A valine on a β-strand of the target, an NTF2 fold domain-containing protein from Hymenobacter, lay beneath three side chains of the starting minibinder at once. Around it spread a site made mostly of strands and loops. All structures and binding effects described here came from computation, not experiment.

Target: MKYLPVGFLLGLLLWTSDTALAQTNSEVLRHKNQAPEHTYVPAAGYVATADVAKKIAEAVWVPIYGKKHIEEEKPFQAVLSNDGVWVVQGSLPKGHDLGGTAYIEINKLDGRILKVTHGK

Starting binder: SEEEKEKYRKLLEEFYKRDFNENEFNKFFDELQKAVKGVDPEMAELMEKAKGDPRAMMPVIQKVRQRLLQQ

The predicted pose of the binder on its target:
């Protein structure tokens, strides 16, 4: 009891200050020297190709719009913007003349989902 | 006009068959805009406003396709 209240709080504060810096530096160095260790992000980014972007897009869209709906909007189209954003959009479904399709913007470097919408 | 429709149809078919890098996308968008201008000047103006930004260009291409499919 007497060790837990005081020692725990002080140890947490000192541990989080010094250990967090040490853990952050150590984790960064480990990642730089091993599988994801290129210090930050691979030169091509985590979303390196249009195919990867489309797979992420489908994974995001299906829970929102439904698997059958998104399957009907295939094939998907991906274009990479100059500032490193994948723009991915579904196709108009067969037999539909009007309406929008699923749309997503994905950061190429880190995979952040920047925008999700459906035109109609 | 039938020749123009076939040109638009072929351009849009190619767009949806594969992915484009940005250079190819910009070139495709310019070619599509030229073809649209002779048929739908208002749509060509929308395309002009979207130029240079794939985020704006992608939704506009879908509107162009919808216009063509209403034939």
């Amino acid at each position: 009891m007497k060790y837990l209240p005081v020692g725990f709080l002080l140890g947490l504060l000192l541990w989080t200050s010094d250990t967090a810096l040490a853990q952050t530096n150590s984790e960064v160095l480990r990642h730089k020297n091993q599988a994801p260790e290129h210090t930050y992000v691979p030169a091509a980014g985590y979303v390196a190709t249009a195919d990867v972007a489309k797979k992420i897009a489908e994974a995001v869209w299906v829970p929102i719009y439904g698997k059958k709906h998104i399957e009907e909007e295939k094939p998907f189209q991906a274009v990479l913007s100059n500032d490193g954003v994948w723009v991915v959009q579904g196709s108009l479904p067969k037999g539909h003349d009007l309406g929008g399709t699923a749309y997503i913007e994905i950061n190429k470097l880190d995979g952040r989902i920047l925008k999700v919408t459906h035109g109609k | 006009s039938e020749e123009e429709k076939e040109k638009y149809r072929k351009l849009l078919e190619e767009f949806y068959k594969r992915d484009f890098n940005e250079n190819e996308f910009n070139k495709f968008f310019d070619e599509l805009q030229k073809a649209v201008k002779g048929v739908d000047p208002e749509m060509a103006e929308l395309m002009e406003k979207a130029k240079g930004d794939p985020r704006a260009m992608m939704p506009v291409i879908q509107k162009v396709r919808q216009r063509l499919l209403q034939q």

That valine was Val79. Ala50, Lys54 and all residues numbered 75 or higher belong to the target; the others named are the binder's. Each candidate was built on and compared with the reference, the best design up to that point.

## Candidate 1

The edits were p.Phe25Met and p.Arg55His. In the binder's second helix, Phe25 rested on Val79; in its fourth, Arg55 formed salt bridges with Asp83 and Glu105. The model indicated a weaker interface. Met25 still reached Val79, and His55 hydrogen-bonded to both acids. Lost charge pairing may have mattered, but neither edit was isolated.

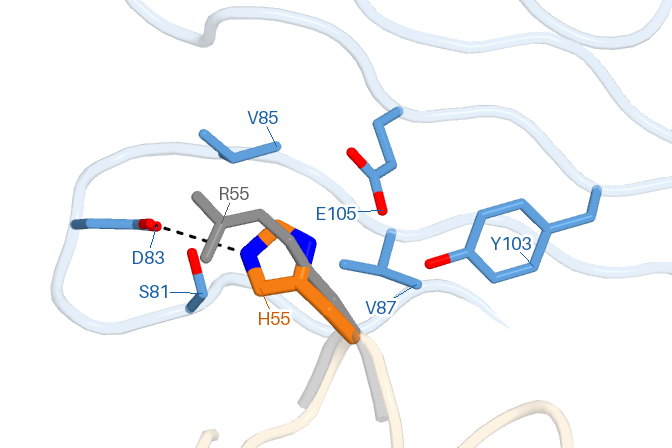
p.Arg55His near target Asp83 and Glu105, with the old side chain gray, the new one orange and target residues blue. Each close-up shows one of several predicted models, with close polar atoms joined by dashes; the description keeps to bonds found in a majority of the models.

## Candidate 2

The edit p.Met58Phe replaced a fourth-helix side chain lying across Gln77, Val79 and Val87. The substitution reduced predicted affinity. No reliable bound arrangement emerged; perhaps a rigid ring could not follow the sheet as flexible methionine had.

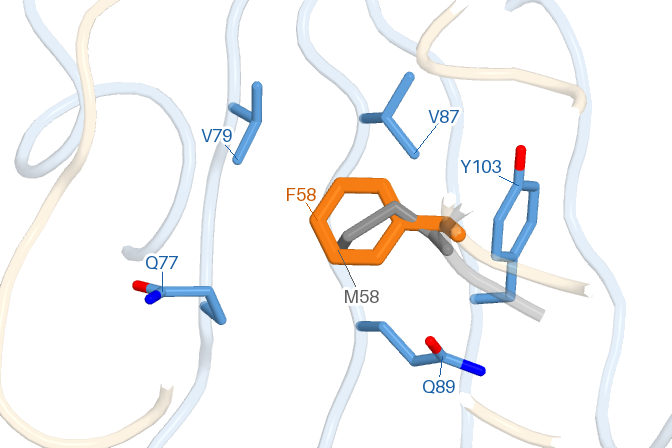
p.Met58Phe with target Gln77, Val79 and Val87.

## Candidate 3

One helical turn along, p.Gln62Val removed a hydrogen bond to Thr101. As modeled, it appeared to enhance binding, and the candidate became the reference. Val62 settled against Gln89 and Leu92, while Phe15 and Phe20 gained contact with Val79 and Met58 with Gln89. A compact nonpolar group probably allowed closer seating, although Asp19 lost its salt bridge to Lys54.

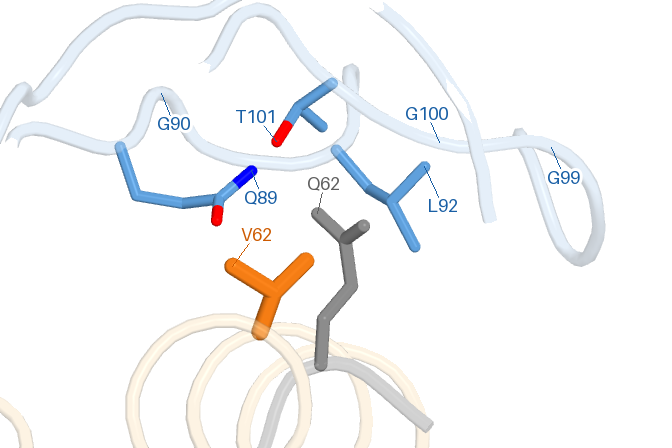
p.Gln62Val with target Gln89, Leu92 and Thr101.

## Candidate 4

This candidate combined p.Asp19Arg, p.Asn21Met, p.Glu22Arg and p.Arg55Lys. In the binder's first loop, Asp19 touched Ala50 and Asn21 grazed Val79 and Leu80. Glu22 hydrogen-bonded to Leu80 and Asn82, and Arg55 paired with its two acids. Predicted binding deteriorated sharply against the reference. The model could not place the binder with confidence, leaving the responsible edit unknown.

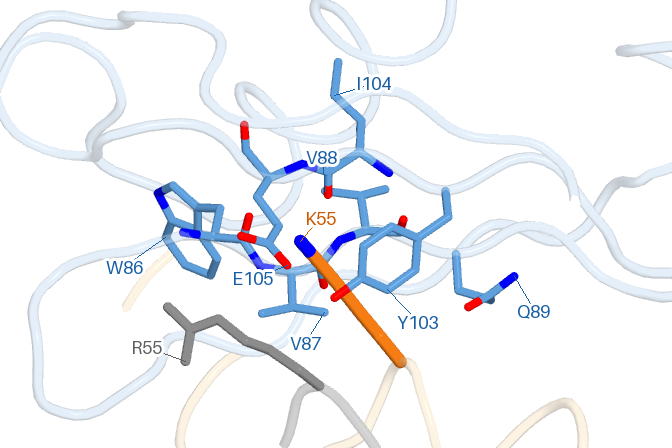
p.Arg55Lys laid onto the earlier design's pose, near target Val87, Tyr103 and Glu105.

## Candidate 5

The edit p.Phe25His exchanged the ring resting on Val79. With this change, affinity was expected to fall steeply. His25 still met Val79, but Phe20 no longer did, and Arg18 lost its backbone bond to Gln77. A polar ring was probably a poor cover for the hydrophobic valine.

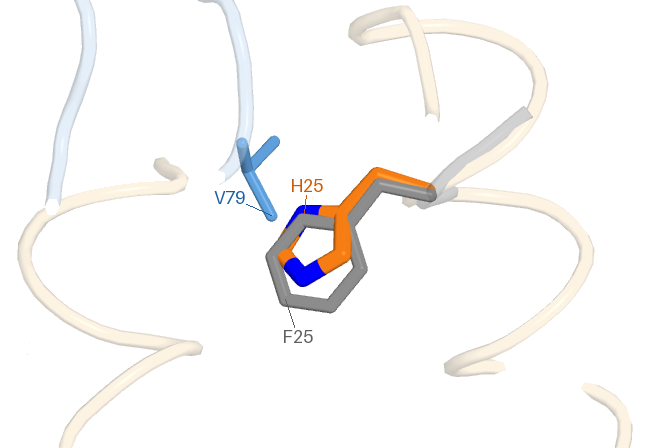
p.Phe25His with target Val79.

## Candidate 6

Here p.Phe15Tyr altered a first-helix residue touching Gln77 and Val79, and p.Val62Asp altered the contact with Gln89 and Leu92. According to the model, the interface weakened. Tyr15 kept only Gln77, while Asp62 shifted toward Ser91 and bonded to the Leu92 backbone. Placing a charge beside leucine may have been costly, though the tyrosine could also have contributed.

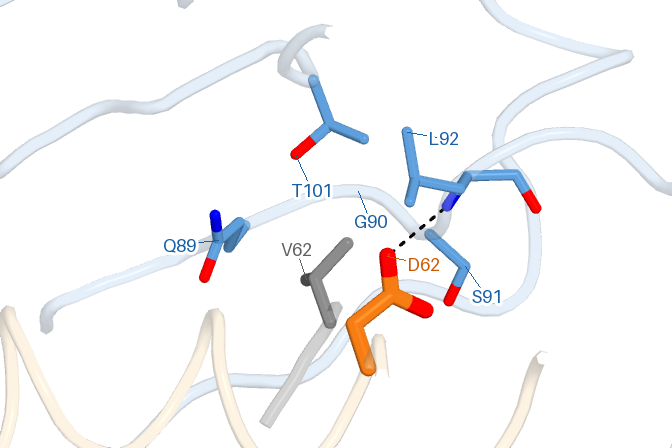
p.Val62Asp with target Gln89, Ser91 and Leu92.

## Candidate 7

The edits were p.Asp19Leu, p.Phe20Val, p.Val62Tyr and p.Gln66Ile. Asp19 touched Ala50, Phe20 met Val79 and the Leu80 backbone, Val62 lay on Gln89 and Leu92, and Gln66 bonded to the His96 backbone. The substitutions greatly reduced predicted affinity. No dependable complex was obtained, so crowding by the tyrosine was only one possible explanation.

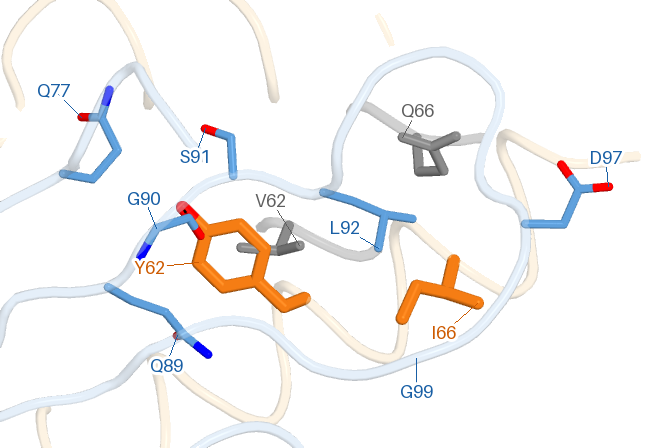
p.Val62Tyr and p.Gln66Ile with target Gln89, Leu92 and Asp97.

## Candidate 8

The single edit p.Arg55Ile replaced the partner of Asp83 and Glu105. In the model it appeared to impair binding severely. The binder's placement became uncertain. Short and uncharged, isoleucine presumably left both carboxylates without compensation.

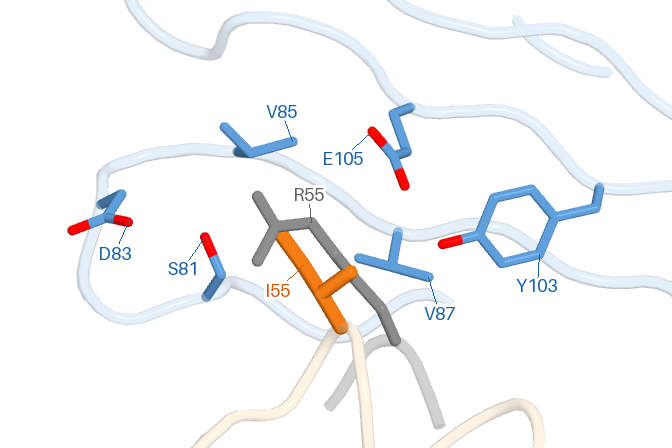
p.Arg55Ile with target Asp83 and Glu105.

## Candidate 9

This candidate paired p.Glu22Gly, at the residue bonded to Leu80 and Asn82, with p.Arg55His, opposite the acids. Computed binding fell far below that of the reference. Gly22 made no lasting contact and Phe20 lost its hold on Val79 and Leu80, although His55 hydrogen-bonded to Ser81 and both acids. Such bonds may have been poor substitutes for salt bridges, and glycine may have loosened the second helix.

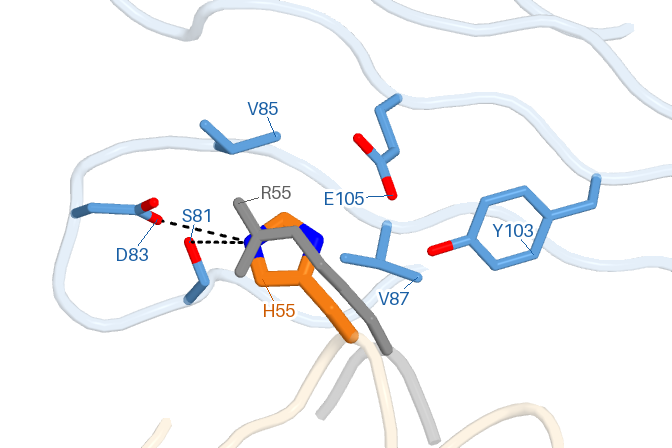
p.Arg55His with target Ser81, Asp83 and Glu105.

## Candidate 10

The edit p.Arg65Gln changed a fourth-helix residue that only brushed Pro75, Ser91 and Leu92. Affinity was predicted to increase, making this the new reference. Gln65 lay against Leu92, and Asp19 regained its salt bridge to Lys54, though Phe15 and Phe20 drew away from Val79. A shorter, neutral side chain probably fitted better here, where arginine had no acidic partner.

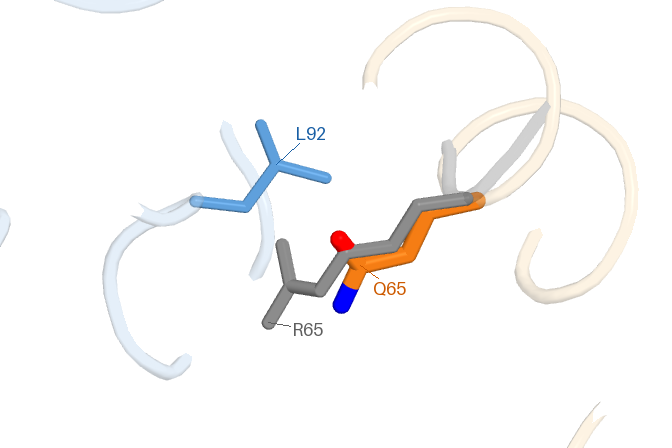
p.Arg65Gln beside target Leu92, with the old binder laid onto the new pose.

## Candidate 11

The edits were p.Glu22Gln and p.Pro54Ala. Glu22 engaged Leu80, Ser81 and Asn82, while Pro54, in the fourth helix, covered Val79 and Ser81. The model reported a weaker interface. Gln22 kept only Asn82, Ala54 kept only Ser81, and Phe20 lost backbone bonds to Ala78 and Leu80. Thinner cover over Val79 was a plausible but unisolated cause.

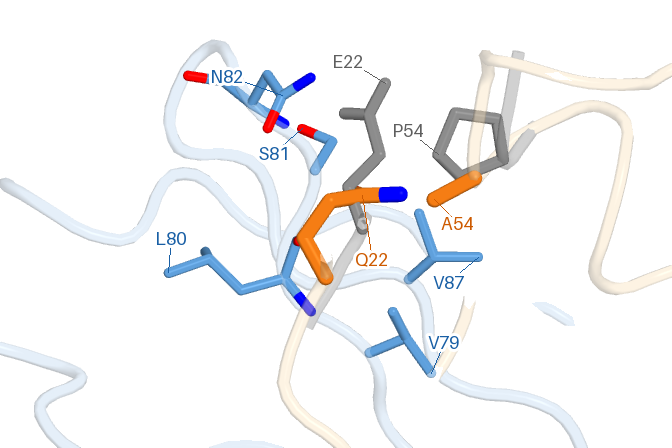
p.Glu22Gln and p.Pro54Ala with target Val79, Ser81 and Asn82.

## Candidate 12

This candidate carried p.Glu22Arg, p.Phe25Met, p.Arg55Phe and p.Leu69Trp. The old residues respectively engaged Leu80 through Asn82, rested on Val79, paired with the acids and skimmed His96. Together the substitutions cut predicted affinity sharply. Arg22 bonded to Asn82, Met25 stayed on Val79, Phe55 lay over Val85 and Val87, and Trp69 reached Leu92. Losing the salt bridges probably contributed, given the result with isoleucine alone.

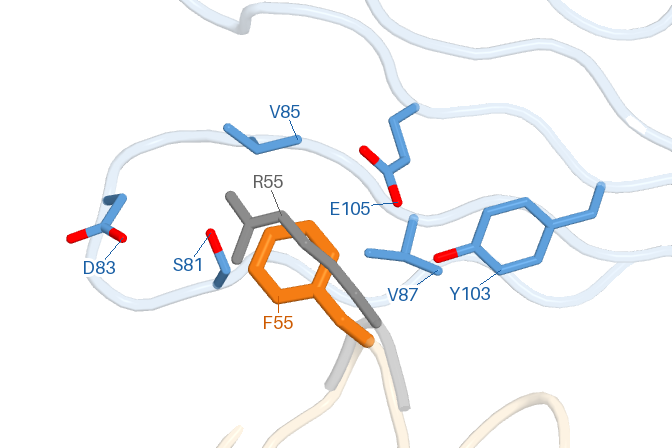
p.Arg55Phe with target Asp83, Val85, Val87 and Glu105.

## Candidate 13

The edit p.Glu22Pro removed the side chain touching Ser81 and Asn82, along with a backbone amide hydrogen. Modeled binding appeared essentially unaffected, and the edit was not kept. Pro22 merely grazed Leu80, and the binder's backbone bonds to Ala78 and Leu80 disappeared, while Pro54 gained Val87. These polar contacts seemed dispensable, or were offset by the new packing.

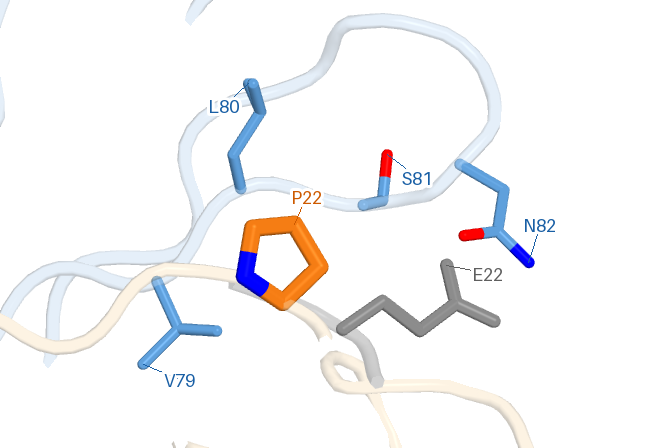
p.Glu22Pro with target Leu80, Ser81 and Asn82.

## Candidate 14

The edit p.Phe20Tyr added a hydroxyl to a loop residue whose backbone bonded to Ala78 and Leu80. Predicted binding held steady, and the reference stood. Tyr20 preserved both bonds, as might be expected of contacts made by the main chain.

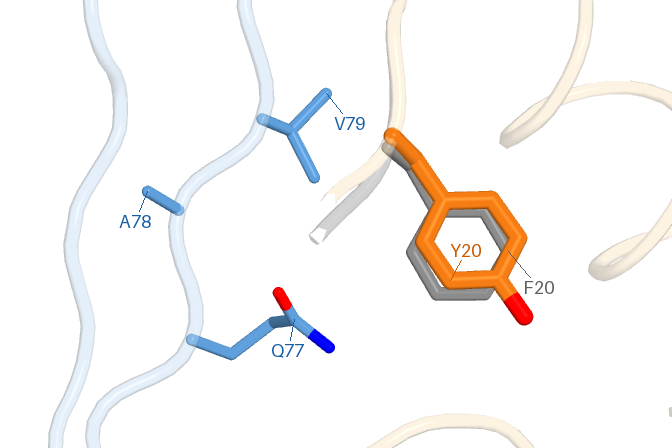
p.Phe20Tyr with target Gln77, Ala78 and Val79.

## Candidate 15

The edits were p.Met43Leu, p.Pro54Val, p.Val60Ala and p.Leu69Gln. Met43 and Val60 had no stable target contact, Pro54 covered Val79 and Ser81, and Leu69 skimmed His96. With these changes, affinity was expected to rise, and all four passed into the reference. Val54 extended the packing to Val87, and Gln69 bonded to the backbone of Pro93 and His96; Leu43 and Ala60 stayed off the target. Branched packing on the sheet and an amide against the loop both made chemical sense, but neither could be credited separately.

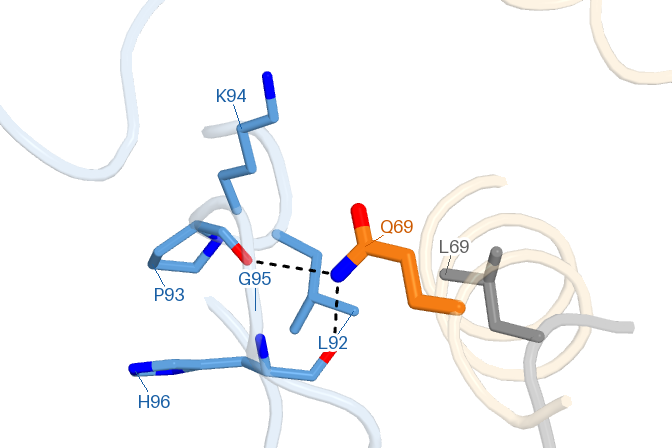
p.Leu69Gln with target Pro93 and His96.

## Candidate 16

The edits p.Val39Asp and p.Leu46Lys put charges in the second and third helices, at positions with no persistent target contact. The model indicated a stronger interface, and both were carried forward. Neither new residue engaged the target, although Tyr16 and Gln65 gained hydrogen bonds to Ser91. Direct contacts did not explain the gain.

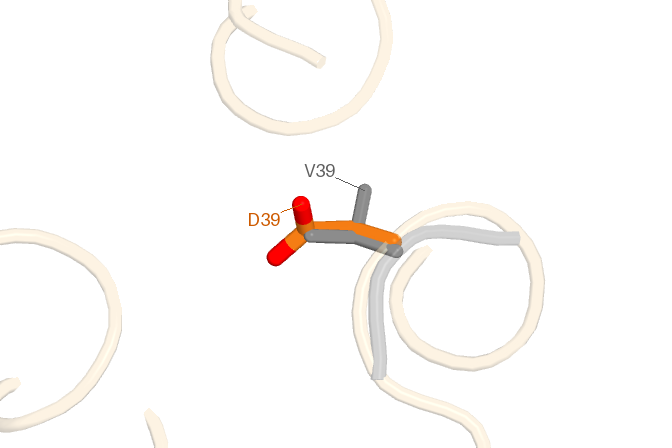
p.Val39Asp, with no target residue close enough to be drawn.

## Candidate 17

This candidate combined p.Phe25Leu, p.Gln33Glu, p.Val54Pro and p.Gln65Ser. Phe25 rested on Val79, Gln33 was off the interface, Val54 spanned Val79, Ser81 and Val87, and Gln65 bonded to Ser91 and Leu92. The substitutions lowered predicted affinity. Leu25 kept Val79 and Glu33 stayed clear, but Pro54 retained only Ser81, and Ser65 touched Leu92 without either bond. Shorter reach at several positions may have shared the cost.

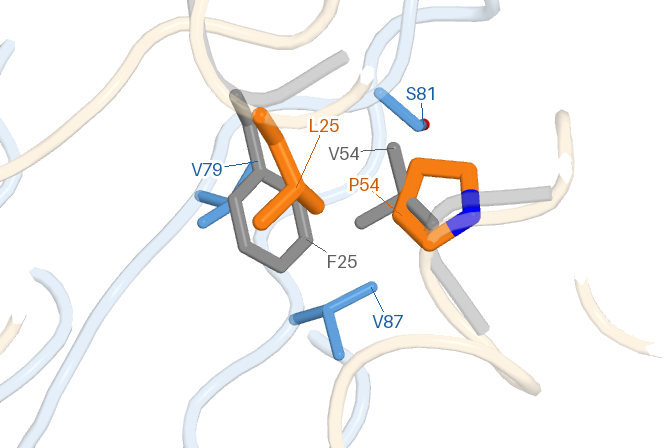
p.Val54Pro and p.Phe25Leu with target Val79, Ser81 and Val87.

## Candidate 18

The edit p.Met58Asn replaced a side chain now spanning Gln77, Val79, Val87, Val88 and Gln89. As modeled, it appeared to impair binding greatly. Asn58 kept Val87 and Gln89, adding a backbone bond to the latter, but lost the rest. It was probably too short and polar to bridge the strands.

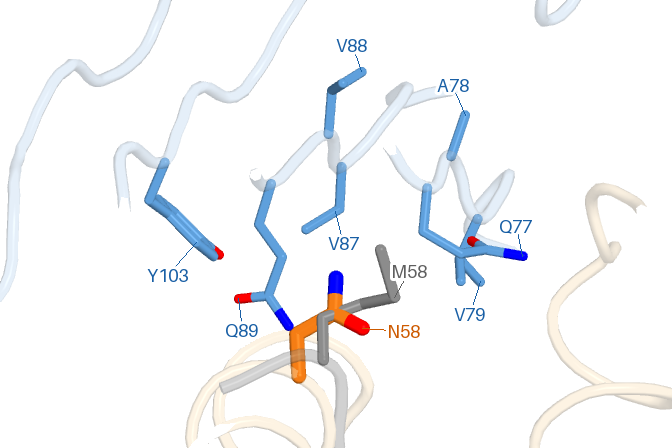
p.Met58Asn with target Gln77, Val79, Val87 and Gln89.

## Candidate 19

The edit p.Phe20Leu changed a residue that by now only brushed the strand from Gln77 to Leu80. Computed binding stayed level with the reference, and the edit was not adopted. Leu20 made similarly faint contact, suggesting that the ring contributed little.

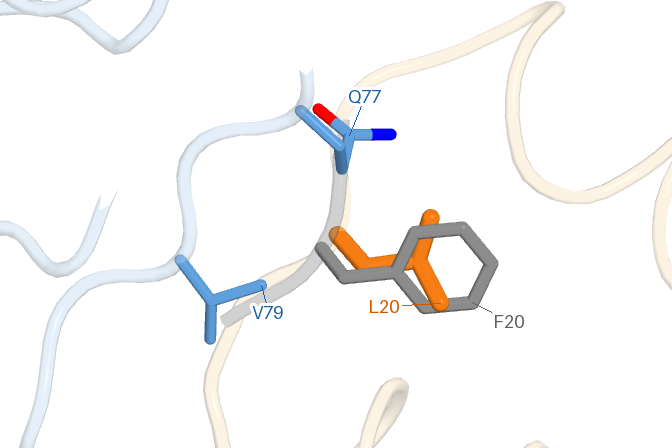
p.Phe20Leu with target Gln77 and Val79.

## What the predictions favored

Candidate 16 was the best design overall, with predicted binding far better than at the start and a confidently modeled interface. It carried p.Val39Asp, p.Met43Leu, p.Leu46Lys, p.Pro54Val, p.Val60Ala, p.Gln62Val, p.Arg65Gln and p.Leu69Gln.

Final binder: SEEEKEKYRKLLEEFYKRDFNENEFNKFFDELQKAVKGDDPELAEKMEKAKGDVRAMMPAIVKVQQRLQQQ

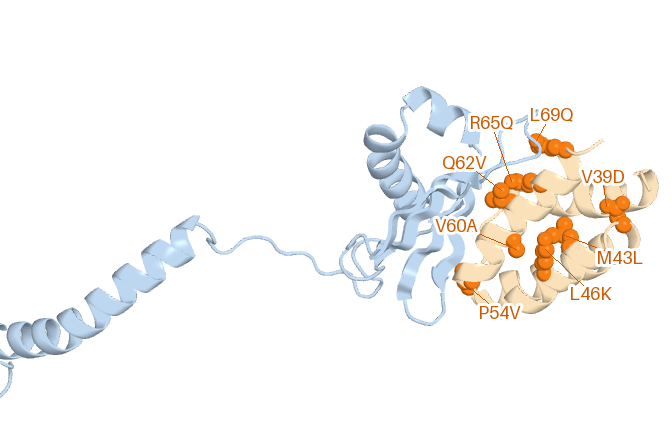
The final complex, with the target pale blue, the binder pale orange and side chains that differ from the start as orange spheres.

The predictions favored nonpolar cover over target Val79 and Val87, supplied by binder Phe25, the long and flexible Met58 and, less certainly, Val54. They favored arginine at position 55, opposite Asp83 and Glu105. Near target Leu92 they preferred a compact valine at 62 and a neutral glutamine at 65, with Gln69 plausibly helping by bonding to the loop backbone.

Binder Phe15, Tyr16 and Arg18 held target Gln77, and Asp19 paired with Lys54, but none was tested alone. Position 20 tolerated tyrosine or leucine, and position 22 tolerated proline. The changes to avoid, on these predictions, were a polar ring at 25, a rigid ring or short amide at 58, and loss of the arginine at 55.